Client: How does a nanobody grip a mostly helical surface where greasy side chains lie among charged and polar ones? It has to cover the former without leaving the latter short of hydrogen bonds. My target is a calcineurin-like phosphoesterase domain-containing protein from Ermolyevavirinae.

Target sequence: MSVIDITDRRHIYFVGDLHGDWKALKFFLDQVEFNYRDIIVSVGDLFDRGDKPLEVINFFLYTENALAVLGNHEDMAIQGLVHGDNRWAMTWIQNGGDWFLDYPEGMIKGILKQIEKEFPYQLTLRYENTKFGVTHAEAPTEHWDDYVQRAGRYHPDDNRAIWGRSAIKGNRFTNIRGVDFTIHGHSVRDSVTSIGNQMWIDTGSVFDGGDRKYGLTVMEWDKSGKGGWVNHRIIRNHFERGGLEHLII

Starting nanobody: QVQLQESGGGLVQAGGSLRLSCTTSGLTYSIFAISWFRQAPGEEREFVGAILMPDGYTDYADSVKGRFTISRDNAKNTFYLQMNSLKTEDTAVYYCAAVESSSFRKISEYAYWGQGTQVTVSS

The two are predicted to dock like this:
């Protein structure tokens, strides 16, 4: 049960569901001059629906200071293609997974095996005395450490961690104990949504039509000593109007 | 800045083997693959093979499949093209290149190129 110490990182970023939106991510990385001293943590769902799935995957597999948790789209792909579960393969294709058919199956299967090896169901990070818990969808237990003890061990809570939508609807715990914040994606909102110390940062990057309703959200932990978050939003991120907005929540 | 430099070219008899090296520096988080291309006199530059950064998957042109192998030396940022069972039609300038796109067979996607190294296969 290792907590990842990020105290030495220059900038600490958490990024919402990308779904192949490489142009938005690359724009952000270029704007903040992302480098080896920073850290970026994805909430999962790197691929499906968007046009650059492999580029997003490459970044999180190749870059040492880019971490990700397993999302439900990764899990469907792994169960379907790597483990031969046809029901999950069909579910994956119905959820935007058909892009893999454009490539040699061995290529995609190899990449998915690497994702299964490297993307855990949860990440626990600490900046000084501040502790962050990350799962794709929601925290499955009221105390964070209870899930950490059983994450990725064929436990039913893994399914809630990557598929659950009950917490964001107010039908679960208001606060998760044992961490200062939890950070999630999966459930698309038009703005960052919080319930207690739980934060959902999927703002529909792949659905960005340029009207500011949808876009990529990157949350940065503010190191200034006052605490709080800087909200970076990328809208029209591929061509004309990519920009950063700073909100302290 | 991404930089690539080939070495190891030369003269070899048909049926022989040769190993080319591509020494890289400055590879960024957006590099998807390192690839080899070749250009025979009077011909267009053609894809030979690639190694992908995420998992080390290799892909080859049909003309070299089974004879050529691409590998990576993790400690030194060096990529190799091992060429076995060489034929006279393998005679070309060999280039290593880097691409930021998953369209790694498509030459128009490549922004970073080495200077090339000559391989000559004699009968």

Consultant: Every structure and binding change here comes from a prediction model, not from measurement. Numbering runs sequentially along each chain, without an antibody scheme. Mutations are always in the binder, and each trial is compared with the current lead, initially your starting nanobody.

Client: The first trial is Y57D/F104Y. Y57 in CDR2 rests on target G106 and M107, and F104 in CDR3 also meets M107. Is the pair predicted to enhance affinity, reduce it or leave it alone?

Consultant: Predicted affinity is greatly reduced, and the model cannot place the binder reliably. Both mutations add polarity around a greasy methionine, which may be costly, but their effects cannot be separated.

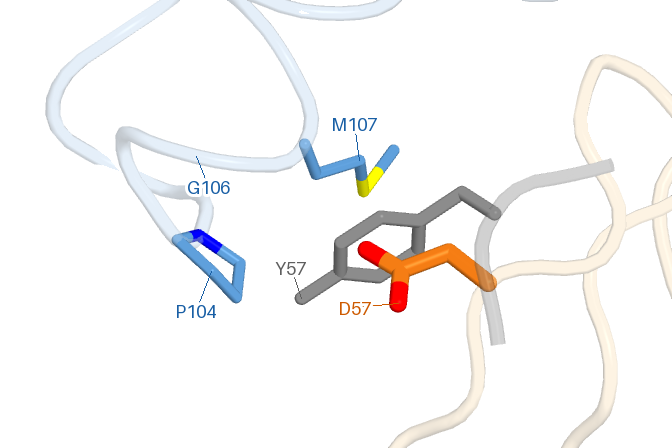
Y57D near target P104, G106 and M107, with the old side chain gray, the new one orange and target residues blue. Throughout, dashed lines are the polar contacts of just the one model drawn; the description keeps to bonds found in a majority of the models.

Client: P54 in CDR2 lies against target N58 and L61. After P54L, does predicted binding go down?

Consultant: No, it goes up, and this becomes the current lead. Leucine keeps both contacts and reaches target I111, which binder D55 stops leaning on. A nonpolar side chain without proline's backbone restraint probably fits this patch better.

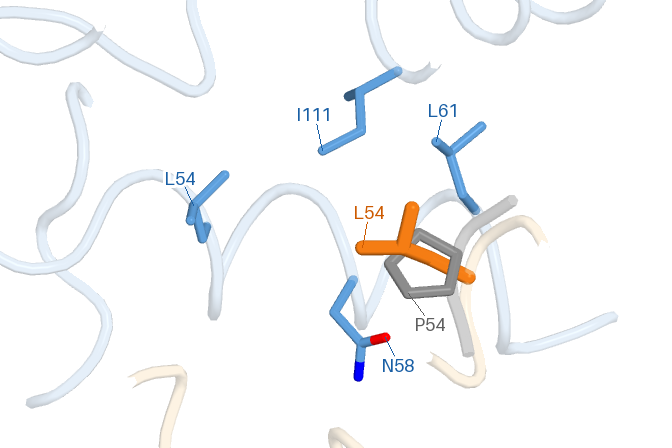
P54L with target L54, N58, L61 and I111.

Client: T28 in CDR1 grazes target Y62, while D55 now only brushes target M107, G110 and I111. What happens to modelled binding with T28S/D55N?

Consultant: It increases, so both mutations carry forward. S28 still grazes Y62, N55 lightly touches target G110, I111 and Q114, and the backbone of binder L54 gains a hydrogen bond to Q114. Removing a charge beside nonpolar surface may help, though neither mutation is tested alone.

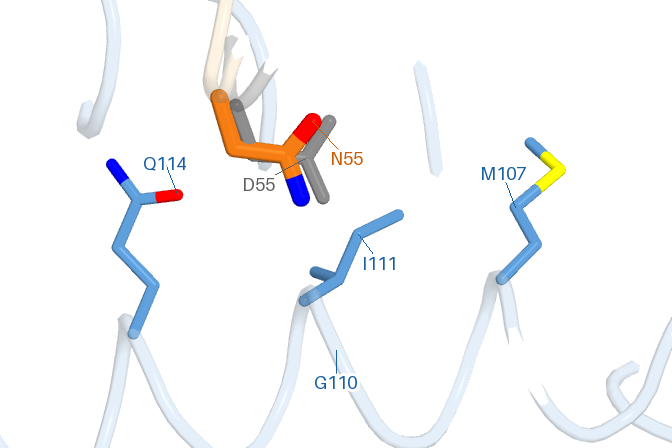
D55N with target M107, G110, I111 and Q114.

Client: I31 in CDR1 hydrogen-bonds through its backbone to target N58, and M53 in CDR2 leans on target Y62. By your estimate, does I31N/M53I strengthen, weaken or preserve binding?

Consultant: It weakens it greatly, by this estimate. Both contacts survive, but their neighbours rearrange. Binder Y29 loses target D30 and F34 while gaining a backbone bond to N58, and binder L54 trades N58 for Y62. That disturbance may outweigh the gains, which include a bond from binder N55 to target Q114.

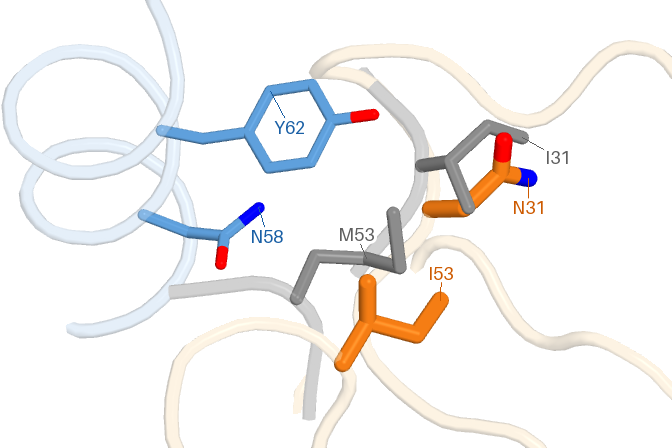
I31N and M53I with target N58 and Y62.

Client: In CDR1, S30 touches target W22, I31 has its backbone bond to target N58, and F32 covers target L54 and N58. How would you classify the predicted effect of S30T/I31K/F32T?

Consultant: Strongly affinity-reducing, with no dependable binding arrangement predicted. Losing the ring over the target's leucine and adding a charge next door are both plausible causes.

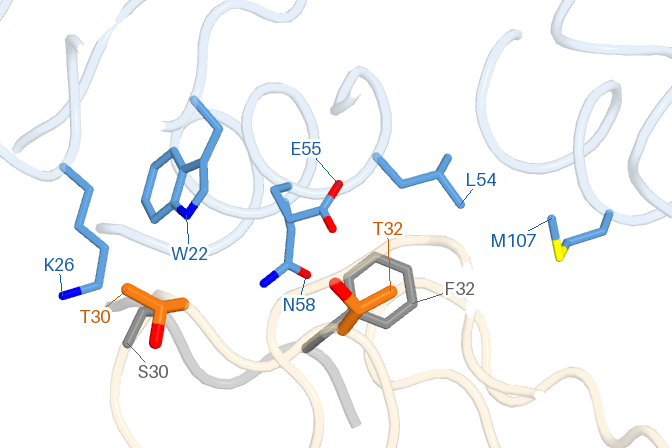
F32T and S30T with target W22, K26, L54, E55, N58 and M107.

Client: L27 in CDR1 skims target Y62. Binder L54 contacts target N58, L61 and I111, with its backbone bonded to Q114. Does L27Q/L54N lower predicted binding?

Consultant: Yes, it does. Q27 has no lasting contact. N54 keeps L61 and Q114 and adds a hydrogen bond to N58, but gives up I111. Elsewhere, binder F32 gains target M107 and binder Y29 loses target F34. The extra bond may not repay replacing two greasy side chains with polar ones.

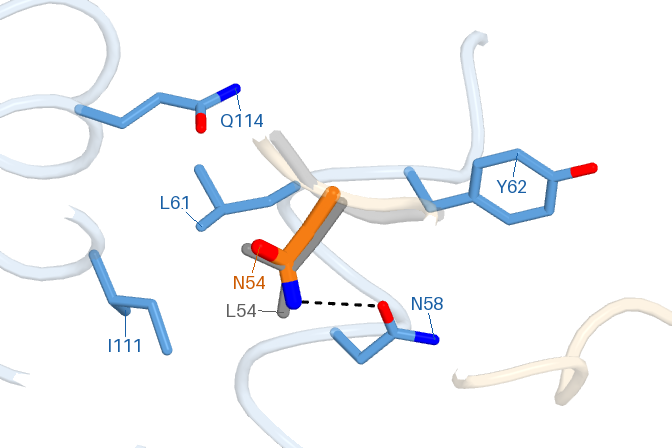
L54N with target N58, L61, Y62, I111 and Q114.

Client: Binder L54 has those same contacts, and N55 brushes target G110, I111 and Q114. S102 in CDR3 sits against target L54 and hydrogen-bonds to target E55 and Y103. What does L54I/N55D/S102V do to modelled binding?

Consultant: It decreases sharply, and the model settles on no trustworthy complex. Valine lacks serine's hydroxyl and aspartate restores a charge, so either could contribute, as could isoleucine's different shape.

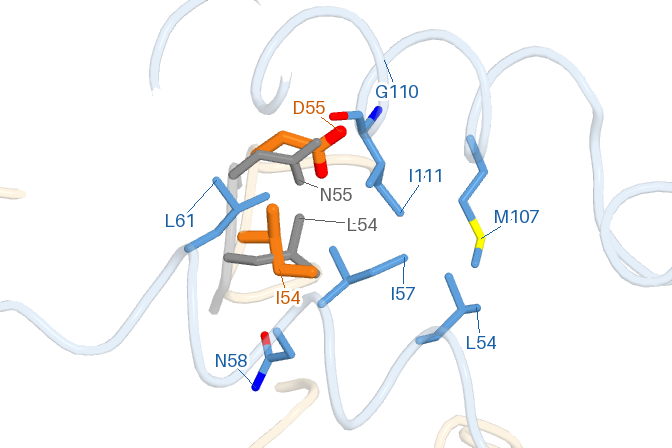
L54I and N55D with target L54, I57, N58, L61, M107, G110 and I111.

Client: Y29 in CDR1 nestles among target W22, L29, F34 and F59 and hydrogen-bonds to D30. Binder L54 spans target N58, L61 and I111, and Y57 rests on target M107. What is your estimate for Y29R/L54G/Y57F?

Consultant: Much weaker predicted binding, with the binder shifting position. R29 merely skims target N58 and the stretch from Y62 to N65, and G54 only grazes Y62. F57 contacts target P104, G106 and M107, but binder I31 loses its bond to N58 and M53 loses Y62. Vacating the aromatic cluster and removing the leucine probably both cost grip.

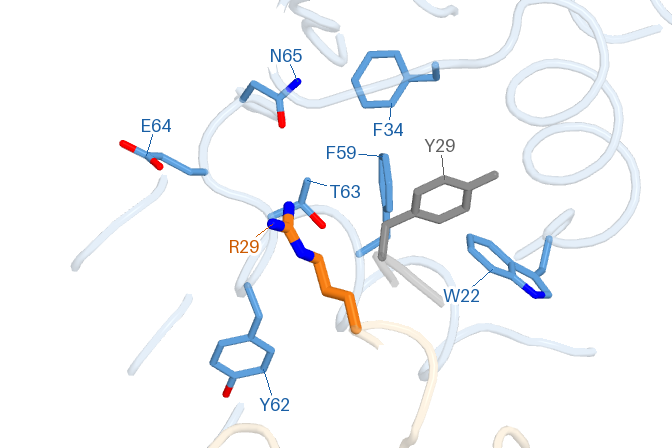
Y29R with target W22, F34, F59, Y62, T63, E64 and N65.

Client: Y57 lies on target M107, which F104 now barely reaches, and S102 bonds to target E55 and Y103. Which way does Y57H/S102T/F104L move predicted affinity?

Consultant: Far downward, leaving no credible placement of the binder. Threonine keeps a hydroxyl, but its extra methyl may crowd the site. The two changes around M107 could equally be responsible.

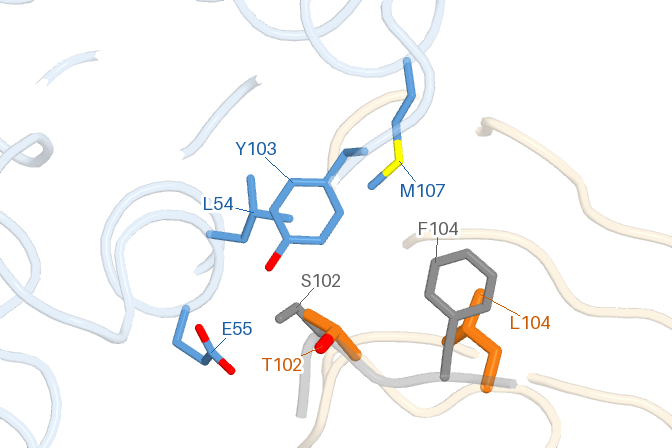
S102T and F104L with target L54, E55, Y103 and M107.

Client: With I31 bonded through its backbone to target N58 and M53 against target Y62, does I31V/M53I make predicted binding fall?

Consultant: Yes, although less than I31N/M53I on the same lead, so valine appears to suit position 31 better than asparagine here. Both contacts persist and do not explain the drop. The shared M53I is a suspect, but it is never tested alone.

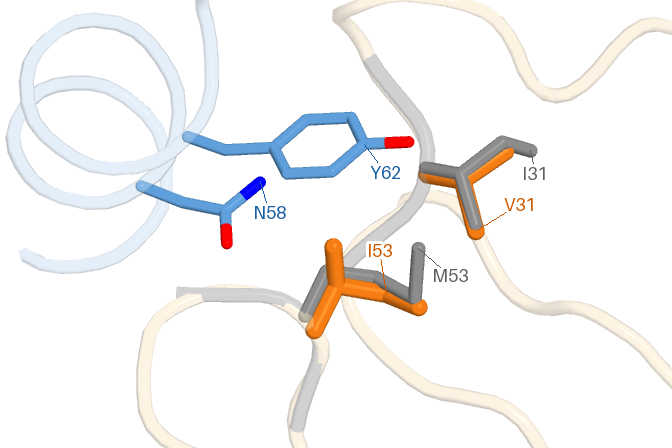
M53I and I31V with target N58 and Y62.

Client: E100 in CDR3 makes glancing contact with target K26 and E55. What happens to computed binding with E100Y?

Consultant: It decreases. Tyrosine only brushes E55 and no longer reaches K26. Glutamate may offer a loose attraction to that lysine, which the ring does nothing to replace.

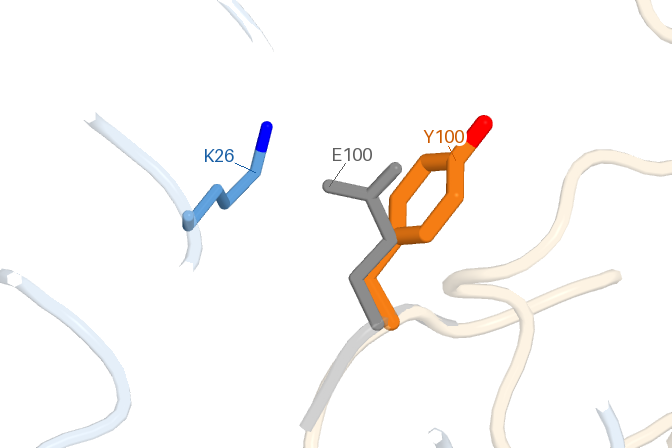
E100Y with target K26.

Client: S102 touches target L54, bonds to target E55 through both backbone and side chain, and also bonds to target Y103. Would you expect S102I to strengthen, weaken or preserve binding?

Consultant: I expect it to weaken greatly, and the model finds no convincing bound position. This time the mutation stands alone. Isoleucine removes the hydroxyl and adds branched bulk. The earlier valine and threonine variants, though mixed with other changes, also fit a need for a small, unbranched hydrogen-bond donor.

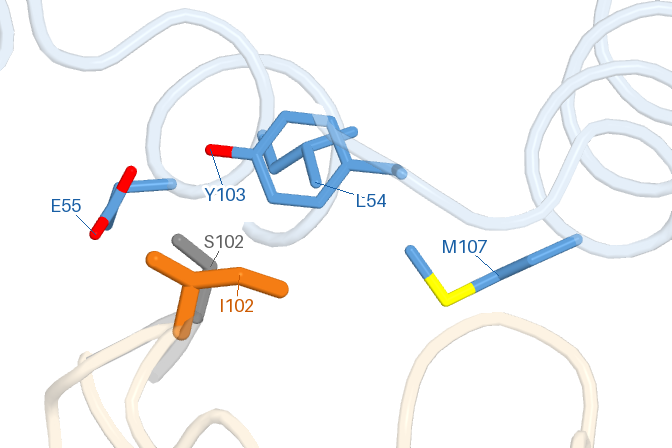
S102I with target L54, E55, Y103 and M107.

Client: I31 has its backbone bond to target N58. Binder L54 contacts target N58, L61 and I111 and bonds to Q114, while I107 in CDR3 has no regular target contact. How do you classify I31L/L54A/I107L for predicted affinity?

Consultant: Affinity-enhancing in the model, and all three enter the current lead. L31 keeps its bond and adds target Y62. A54 stays against N58 and L61, and its backbone now bonds to N58 instead of Q114. Binder N55 takes over I111 and bonds to the backbone of target G110, binder F32 gains target E55, and binder L107 still makes no regular contact. Alanine may let CDR2 settle closer, but no single mutation can take the credit.

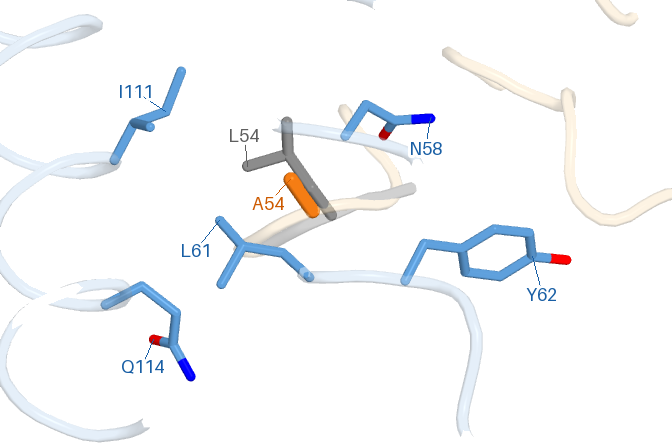
L54A with target N58, L61, Y62, I111 and Q114.

Client: L31 now leans on target Y62 as well as bonding to target N58. Does predicted binding go down after L31T?

Consultant: No, it stays about level, and the current lead keeps leucine. Threonine retains the backbone bond but loses Y62, while binder S30 loses target W22 and binder F32 loses target E55. Those three contacts therefore seem to contribute little.

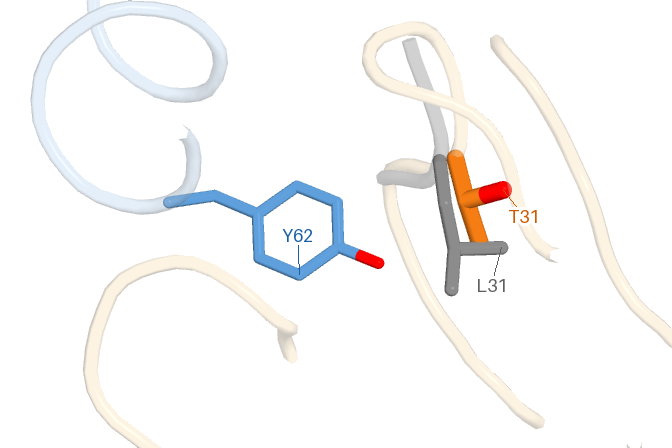
L31T with target Y62.

Client: S28 grazes target Y62, F32 covers target L54, E55 and N58, and Y57 rests on target M107. What follows for modelled binding from S28M/F32Q/Y57M?

Consultant: A steep decrease, with no reliable complex to inspect. Two aromatic rings disappear together, probably leaving nonpolar target surface poorly covered, though the individual costs are unknown.

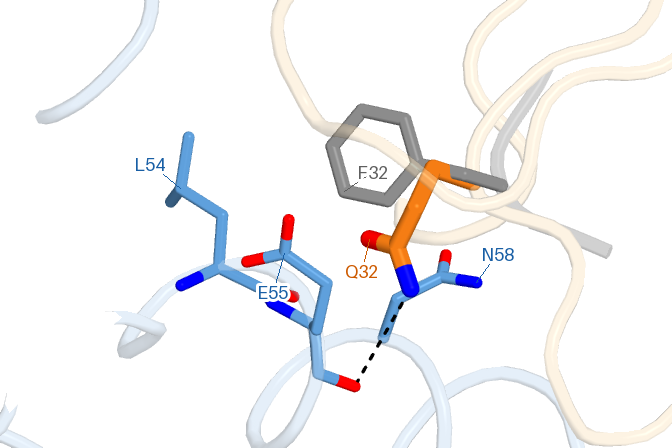
F32Q with target L54, E55 and N58.

Client: A54 sits against target N58 and L61, its backbone bonded to N58, and F104 is back on target M107. What do you estimate for A54I/F104Y?

Consultant: Binding weakens, by this estimate. I54 touches target N58 and I111 and bonds to Q114, but loses L61 and the bond to N58. Binder N55 loses its hold on G110 and I111, binder L31 leaves target Y62, and Y104 has no consistent contact. Isoleucine may displace its neighbour, and the added hydroxyl may suit M107 poorly.

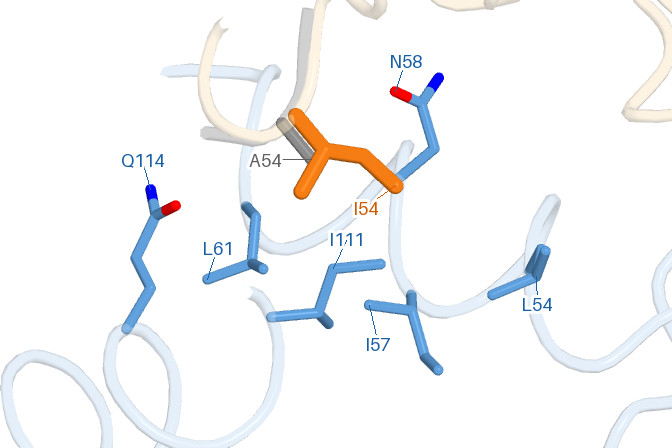
A54I with target L54, I57, N58, L61, I111 and Q114.

Client: Which design comes out best overall?

Consultant: The one carrying T28S/I31L/P54A/D55N/I107L. Its interface is confidently modelled, and its predicted binding is far better than the starting nanobody's.

Final sequence: QVQLQESGGGLVQAGGSLRLSCTTSGLSYSLFAISWFRQAPGEEREFVGAILMANGYTDYADSVKGRFTISRDNAKNTFYLQMNSLKTEDTAVYYCAAVESSSFRKLSEYAYWGQGTQVTVSS

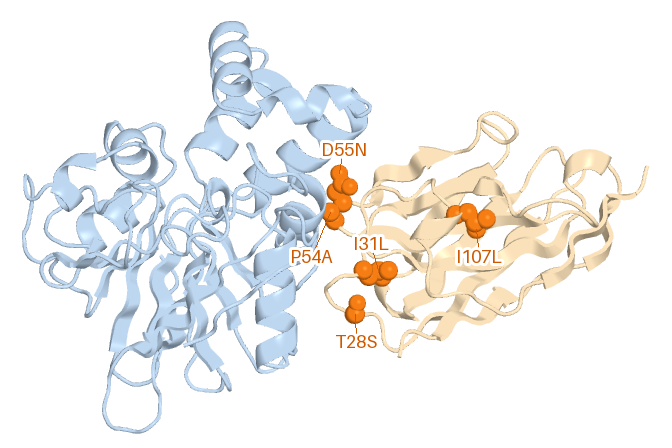
The whole final complex, with the target pale blue, the binder pale orange and side chains that differ from the start as orange spheres.

Client: What does this target want from a binder?

Consultant: The predictions favor nonpolar cover with a few well-placed hydrogen bonds. That means aromatic binder residues at 29, against target L29 and F59, and at 32, over target L54 and N58. Binder L52, Y57 and F104 surround target M107, and M53 rests on target Y62. Support for keeping these comes from contacts and combined mutations, so their individual worth is uncertain.

The clearest preference is serine at binder 102, bonding to target E55. Position 54 does well with alanine or leucine beside target L61, and 55 with neutral asparagine near target G110 and I111. Position 31 bonds to target N58 through its backbone and accepts leucine or threonine.

The predictions argue against branched bulk at 102, tyrosine in place of E100, and combinations that strip away the aromatic rings or add polarity around target M107. An extra hydrogen bond does not by itself mean better predicted binding.